# Fitting an antibody to a Lar family protein

How does an antibody grip a surface where greasy side chains lie among charged ones and exposed backbone? Covering hydrocarbon is generally favorable, but each polar group cut off from water needs a new partner. That is the problem posed by our target, the Lar family restriction alleviation protein from Massiliimalia timonensis.

Target sequence: MKTNKLFSCPFCGGQAELKQVNVYGRCGYRVTCTKCHCSTNLIATGINILNNEEITTEVAQNRAVSLWQKRTKQSIIQKRC

Starting antibody Fv: VH: QVQLVQSGAEVKKPGSSVKVSCKASGGTLSNSLVSWVRQAPGQGLEWMGWILPVNGNTNYAQKFQGRVIITADESSNTAYMELNSLKSEDTAVYYCAKIDVFKNGDGYFPNADALPIWGQGTMVTVSS VL: DIVLTQTPLSLPVSLGDQASISCRSSQSLLRSNGQDFFHWYLQKPGQSPKLLIYKVSNRESGVPDRFSGSGSGTDFTLKISRVEAEDLGVYFCSQAGSGYRYTFGAGTKLELK

Co-folded model of the target and the binder:
Amino acid sequence: MKTNKLFSCPFCGGQAELKQVNVYGRCGYRVTCTKCHCSTNLIATGINILNNEEITTEVAQNRAVSLWQKRTKQSIIQKRC
Amino acid sequence: QVQLVQSGAEVKKPGSSVKVSCKASGGTLSNSLVSWVRQAPGQGLEWMGWILPVNGNTNYAQKFQGRVIITADESSNTAYMELNSLKSEDTAVYYCAKIDVFKNGDGYFPNADALPIWGQGTMVTVSS
Amino acid sequence: DIVLTQTPLSLPVSLGDQASISCRSSQSLLRSNGQDFFHWYLQKPGQSPKLLIYKVSNRESGVPDRFSGSGSGTDFTLKISRVEAEDLGVYFCSQAGSGYRYTFGAGTKLELK
């Protein structure tokens, strides 16, 4: 992840953070607004069996940040609890 | 808990074919990668291939390429392994085994790095 | 494909002994995430193989703590601190690689002297 700060949330202006998430014992990453909880799609680490692409920790983190920084597109999923 | 139940023992003649079934219960095969592994009497384990039932993609060990066909039927929650042109050295116990697969976006990511769930095995005897 | 070489192929023991089984891979199994895709199975007489240890050192549910796995890269070891009768059988090391093309070691038969 770059040393530059994540853009503020496009919906509420709240601060965003890059989060590590465990799903089915698998490590993944997304950027989430700390205020309204909107987030990018989860980017899983591991091997995609369809093409043998390895998604490393660095790649997953960078993809999640990139999705968030574009924020005017389908990269942001609004989540409410 | 997911269980894999295989079809019964078979006796076959050289040159014929066998099709072994592997039915899942307590879970679905659609979120699985199913492998077939055989073991000749007194010998070690030999991976034959896998199938991703959700889309039918397969991968075969080079030794079996051209002789093995692995399929799956999601409606019956059953995977199949067919081995053609049988020889006496194909006498073995045939196992199905599976790992879970996590879907993320357009990709499929096996959750386990090992085979935690095995069927009971199917003895196939090839003799004249 | 990746070759796994197990030693010894036969390991005679008395109950209560410590046992140690080695497995060497023809290529490094270490992935970019720092994990090795390397596993151990036990096949008891008349049974299917059962997963014992996954990703080098993680015991599968229900596996006693007398089993421990270690190693990295190309060299891996399974240890049994105090062999019990239920531990007898054949131990296989295994790897899947990036394509999940499984290969197995030839097996180590743990048997009574």

All structures and binding effects here are computed predictions, not experimental findings. Numbering is sequential along each chain; binder residues carry VH or VL, and the rest are the target's.

The site includes hydrophobic I47, I49 and L50, a patch at L42 and A44, aromatic Y24, and charged R26 and E54. The starting antibody meets it mainly through CDR-H3.

## 1. VH N111→P

What impact does VH N111→P have on binding strength? Predicted strength decreases, so we keep the starting design. In CDR-H3, VH N111 rests against Y24, whereas the proline design cannot be placed reliably on the target. Proline restricts the backbone and removes its NH, which may disturb the loop.

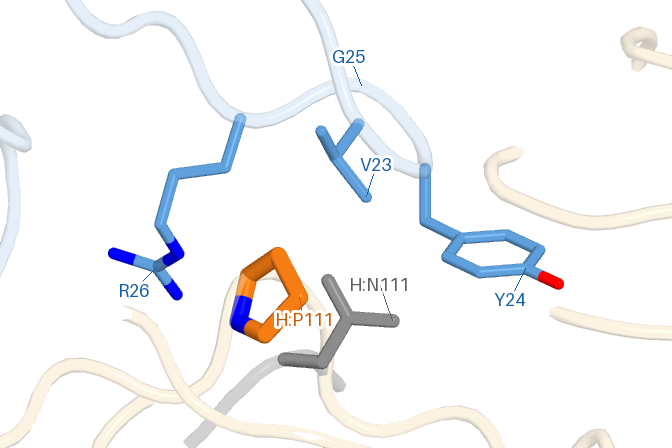
VH N111→P beside target Y24 and R26, with the old side chain gray, the new one orange and target residues blue. These views use one predicted model apiece and draw its polar contacts as dashes; the text goes by what most predictions agree on, which may be fewer bonds.

## 2. VH L33→K / VH F109→L

What's the likely effect of VH L33→K / VH F109→L? Likely a large loss in binding, and neither swap stays. VH L33 in CDR-H1 touches I49, while VH F109 in CDR-H3 spreads across R26, G46, I47, N48 and I55. No dependable complex emerges afterward. A charge beside I49 and the loss of a broad ring are both plausible costs.

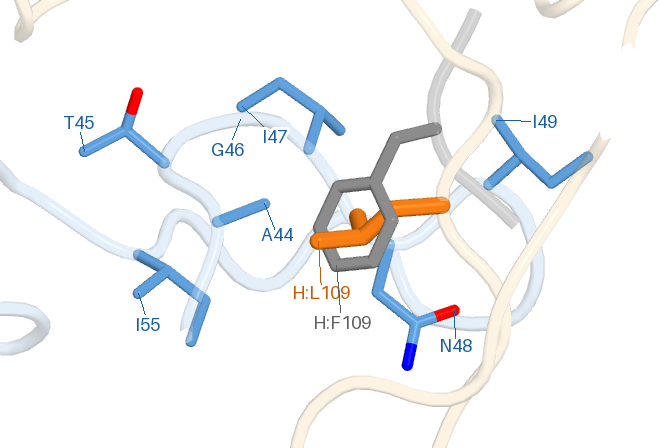
VH F109→L near target G46, I47, N48 and I55.

## 3. VH P110→A / VL N33→L

How would you summarise the consequence of VH P110→A / VL N33→L? Enhanced binding is predicted, and both swaps carry forward. In CDR-L1, VL N33 only grazes E54; leucine lies against G46 and E54 and hydrogen-bonds to E54 through its backbone. VH P110 contacts I49 and makes a backbone bond to R26, while alanine just brushes I47 and I49.

Nearby, VH V101 and VH Y108 close onto I49, and VL Y100 bonds to the I47 backbone. Removing proline may let CDR-H3 settle, though leucine could equally supply the gain.

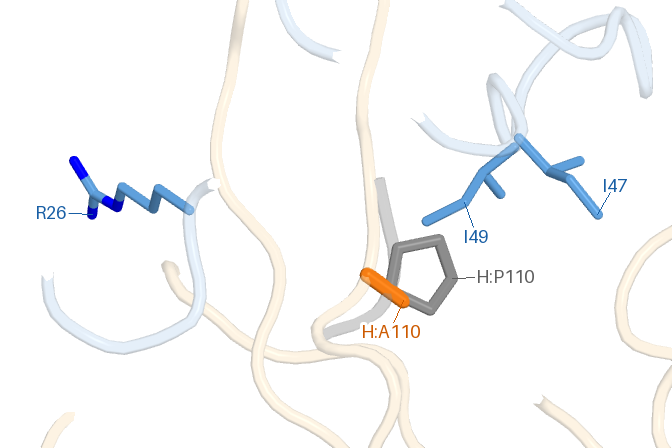
VH P110→A with target R26, I47 and I49.

## 4. VH L115→R / VL G34→R

How does VH L115→R / VL G34→R change binding strength? Computed strength increases, making this the best design so far. Neither residue at VH 115 in CDR-H3 holds a target contact, and VL 34 in CDR-L1 goes from no lasting contact to skimming I47.

The new contacts lie elsewhere: VH N111 and VH A112 hydrogen-bond to the backbone of Y24 and G25, respectively. The benefit may be indirect, and we cannot assign it to either arginine.

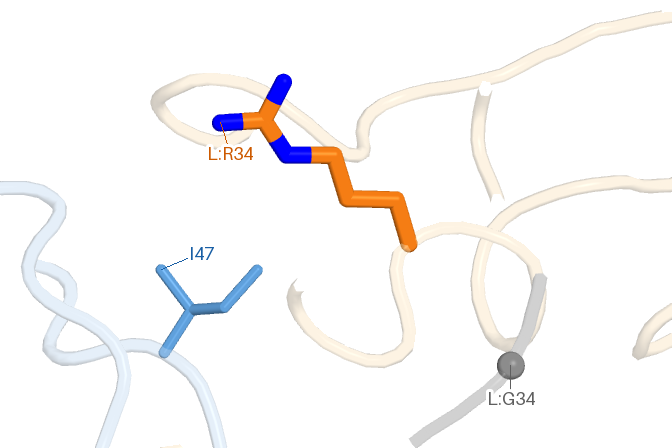
VL G34→R near target I47, with the old binder laid onto the new pose.

## 5. VH N104→D

What should we expect from VH N104→D? Likely a loss in binding, so asparagine stays. In CDR-H3, VH N104 hydrogen-bonds to the backbone of L42 and A44. Aspartate keeps the A44 contacts but loses L42. Its charged side chain cannot donate a hydrogen bond and probably suits this greasy patch poorly.

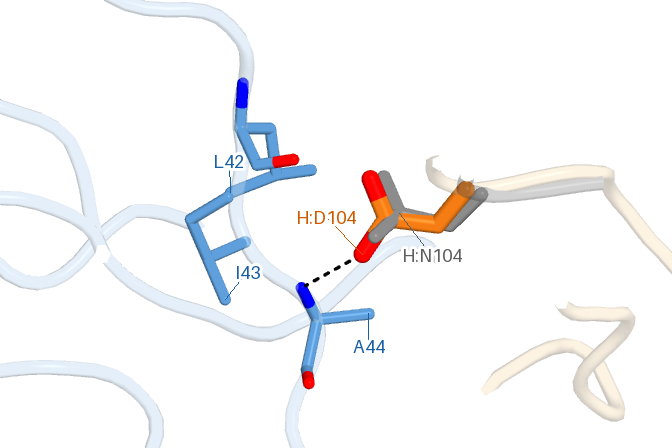
VH N104→D beside target L42, I43 and A44.

## 6. VL Y100→W

What is the consequence of VL Y100→W? Reduced binding is predicted, and the swap is dropped. This CDR-L3 tyrosine lies against I47 and I49 and bonds to the I47 backbone. Tryptophan, bulkier and lacking the hydroxyl, makes only glancing contact with I49.

The antibody shifts: VH W50 moves from I49 to L50, and VH N104 loses contacts at L42 and A44. New backbone bonds elsewhere apparently do not compensate.

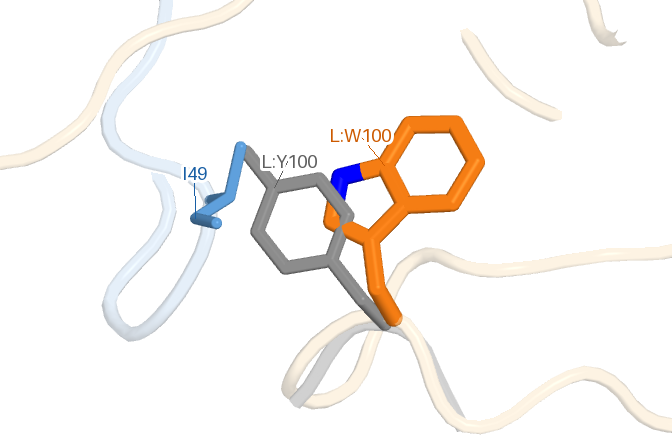
VL Y100→W near target I49, with the old binder laid onto the new pose.

## 7. VH N104→V

What does VH N104→V do to binding strength? Predicted strength increases, and valine carries forward. It trades asparagine's hydrogen bonds for nonpolar contact with L42 and A44. Meanwhile VH F102 moves from A44 to V23 and Y24, and VH N57 meets L50, although VH N111 loses its bond to Y24 and its contact with G25. Taken with the aspartate result, this suggests that the patch prefers a compact hydrophobic partner.

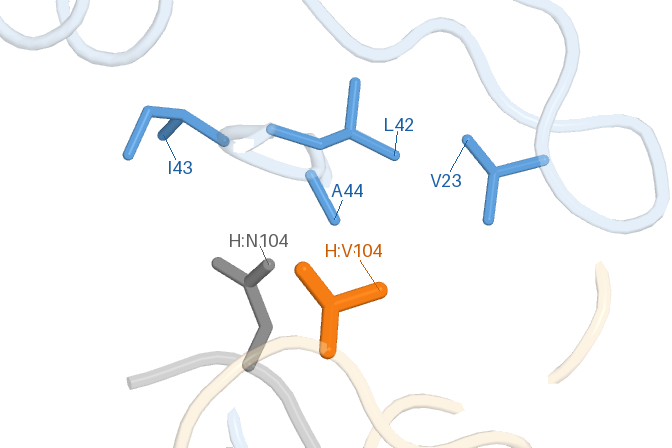
VH N104→V with target V23, L42 and A44.

## 8. VH N111→T / VL G97→A

What's the likely effect of VH N111→T / VL G97→A? Likely no real change, so the best design so far stands. Threonine preserves asparagine's contact with Y24 and adds a backbone bond to R26. In CDR-L3, VL 97 only grazes I47 and N52 as either glycine or alanine. Together, these modest swaps seem tolerated.

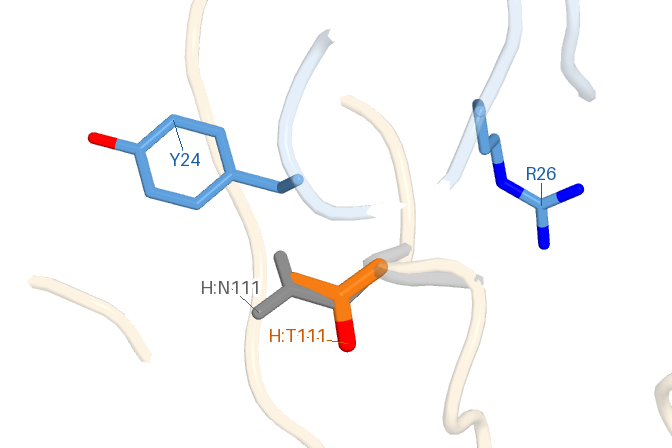
VH N111→T beside target Y24 and R26.

## 9. VH W50→V / VH A112→S

How would you sum up VH W50→V / VH A112→S? Greatly reduced binding is predicted, and both swaps are discarded. VH W50 in CDR-H2 covers I49, but valine has no lasting contact. In CDR-H3, serine keeps alanine's contact with G25 and adds R26, yet loses the backbone bond to Y24. VH N57 also releases L50, and VH N111 releases Y24. Uncovering I49 is a plausible cause, though serine may contribute.

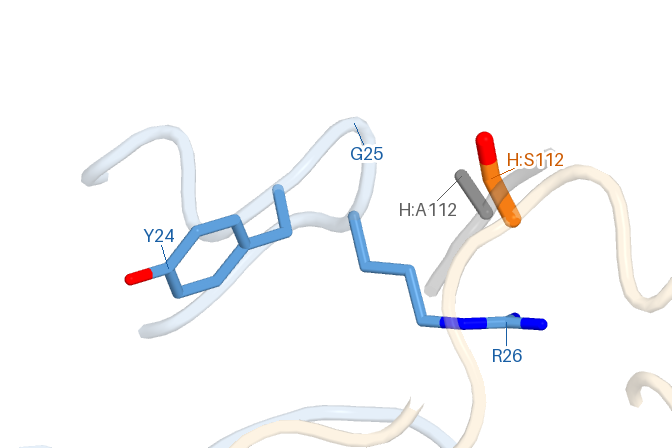
VH A112→S with target Y24, G25 and R26.

## 10. VH F102→H / VL D36→E

What impact does VH F102→H / VL D36→E have? Modelled binding strength increases, and both swaps are kept. In CDR-H3, phenylalanine touches V23, Y24 and R26, while histidine retains only Y24. In CDR-L1, either acid forms a salt bridge with R26. Glutamate's longer reach might improve that pairing, but the contacts do not explain the gain.

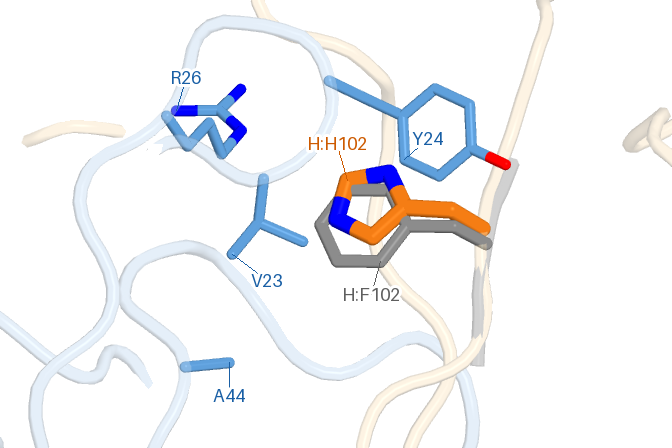
VH F102→H near target V23, Y24 and R26.

## 11. VH W50→V / VH G107→Y

What is likely to follow from VH W50→V / VH G107→Y? A large predicted loss in binding, so neither swap stays. Tyrosine in CDR-H3 settles against N48 and I55, where glycine scarcely reaches N48. However, valine again gives up I49, VL L33 stops leaning on E54, and VL R34 loses a bond to the N52 backbone. Both designs lacking VH W50 fare badly, which implicates that swap without isolating it.

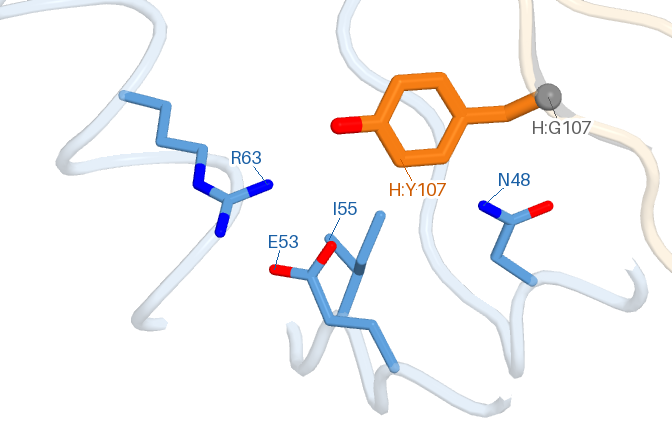
VH G107→Y beside target N48 and I55.

## 12. VH H102→N / VH Y108→R

What does VH H102→N / VH Y108→R mean for binding? It is predicted to be sharply reduced, and the pair is dropped. Beforehand, VH H102 touches Y24, and VH Y108 in CDR-H3 covers I49 and L50 while its backbone bonds to N48 and I49. The new design has no trustworthy placement. Arginine may suit that hydrophobic surface poorly, but losing histidine's ring could also matter.

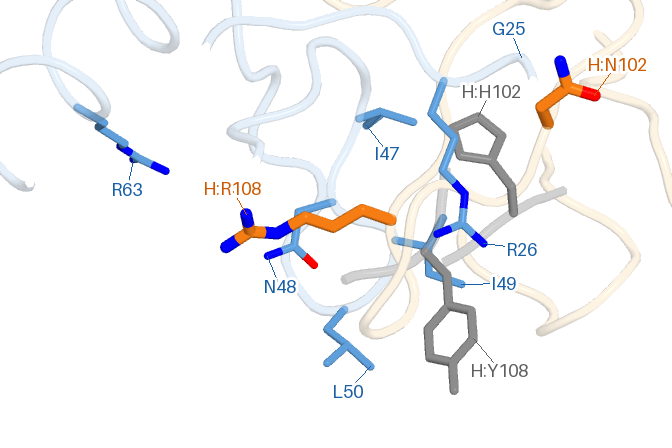
VH H102→N / VH Y108→R with target R26, N48, I49 and L50.

## 13. VH F109→P / VH N111→I

How does binding strength respond to VH F109→P / VH N111→I? Computed strength decreases steeply, leaving the best design so far unchanged. There, VH F109 spans A44, G46, I47, N48 and I55, and VH N111 meets Y24. The new complex is too uncertain to read. Proline removes the ring and may distort CDR-H3, though isoleucine's share is unknown.

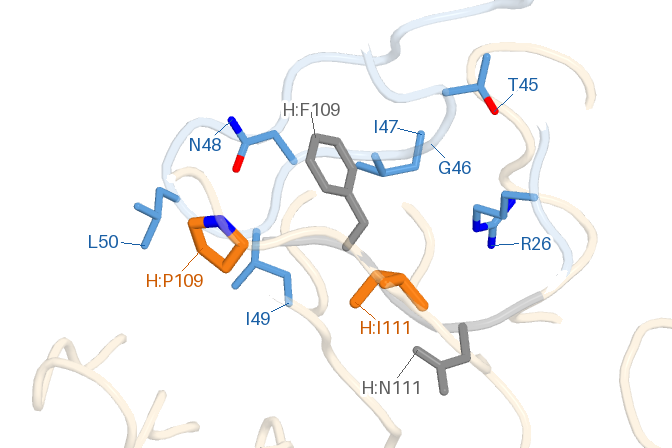
VH F109→P / VH N111→I laid onto the earlier design's pose, near target R26, G46, I47 and N48.

## 14. VH V104→L / VL G99→S

What's the likely effect of VH V104→L / VL G99→S? Likely a loss in binding, so we keep neither swap. Leucine retains valine's contacts with L42 and A44 and adds V23. In CDR-L3, serine keeps glycine's backbone bond to N52 and adds a side-chain bond and close contact there. These gains do not explain the loss; crowding or backbone strain is possible.

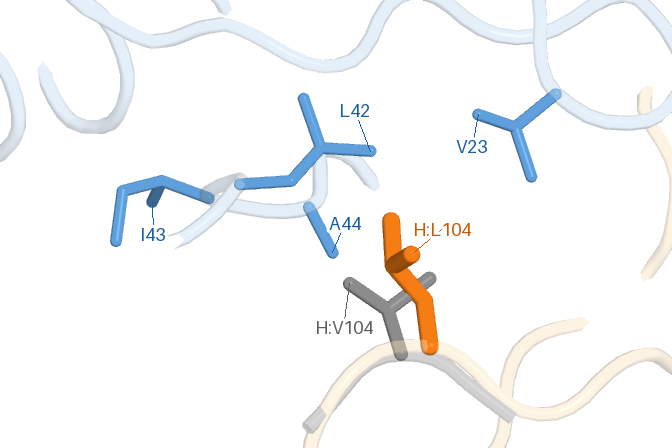
VH V104→L beside target V23, L42 and A44.

## 15. VL L33→Y / VL R34→Y

How would you summarise VL L33→Y / VL R34→Y? Predicted binding is essentially unaltered, and the swaps are not adopted. VL Y33 keeps leucine's contacts with G46 and I47, trades E54 for T45 and I55, and bonds to the backbone of G46 and I55. VL Y34 loses arginine's bonds to N52 and replaces its E54 salt bridge with a hydrogen bond. VL R31 now pairs with E54 as VL S32 lets go, so gains and losses may cancel.

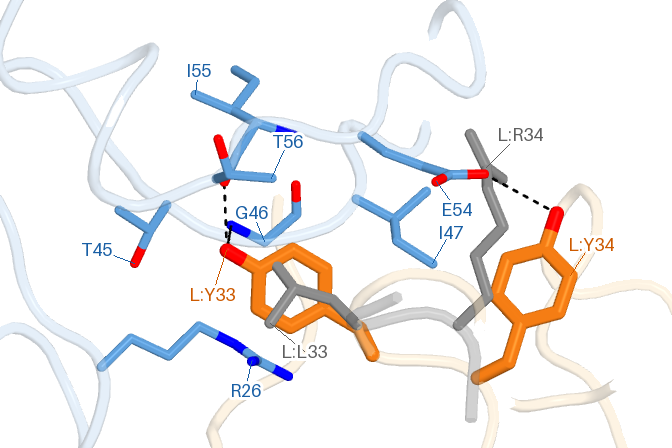
VL L33→Y / VL R34→Y with target G46, I47, E54 and I55.

## What does this target want?

The best overall is design 10, predicted to bind far better than the start, with a confidently modelled interface. It carries VH F102→H / VH N104→V / VH P110→A / VH L115→R and VL N33→L / VL G34→R / VL D36→E.

Final sequence: VH: QVQLVQSGAEVKKPGSSVKVSCKASGGTLSNSLVSWVRQAPGQGLEWMGWILPVNGNTNYAQKFQGRVIITADESSNTAYMELNSLKSEDTAVYYCAKIDVHKVGDGYFANADARPIWGQGTMVTVSS VL: DIVLTQTPLSLPVSLGDQASISCRSSQSLLRSLRQEFFHWYLQKPGQSPKLLIYKVSNRESGVPDRFSGSGSGTDFTLKISRVEAEDLGVYFCSQAGSGYRYTFGAGTKLELK

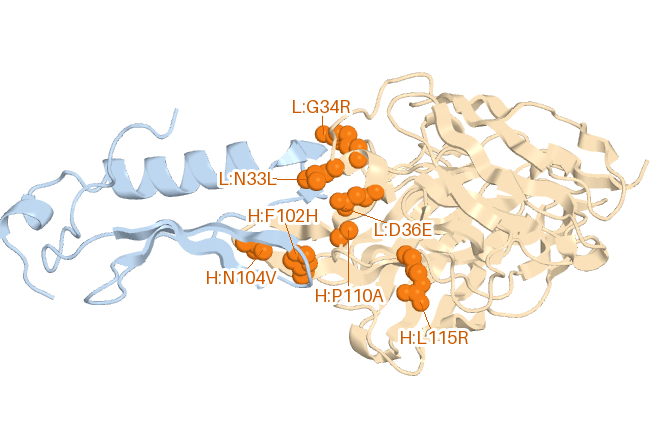
The whole final complex, with the target pale blue, the binder pale orange and side chains that differ from the start as orange spheres.

The predictions favor an aromatic cover over the stretch from I47 to L50, supplied by VH W50, VH Y108, VH F109 and VL Y100. They favor compact, nonpolar valine at VH 104 against L42 and A44. Around this core, on evidence from paired swaps, they favor VH H102 against Y24, small VH A110, hydrophobic VL L33 over G46 and I47, and complementary charges: VL E36 for R26 and VL R34 for E54.

They disfavor aspartate at VH 104, proline at VH 111, tryptophan at VL 100, and designs that strip the rings from VH 50, VH 108 or VH 109. Extra contacts alone do not ensure better predicted binding, so preserve the aromatic core and match size and charge around it.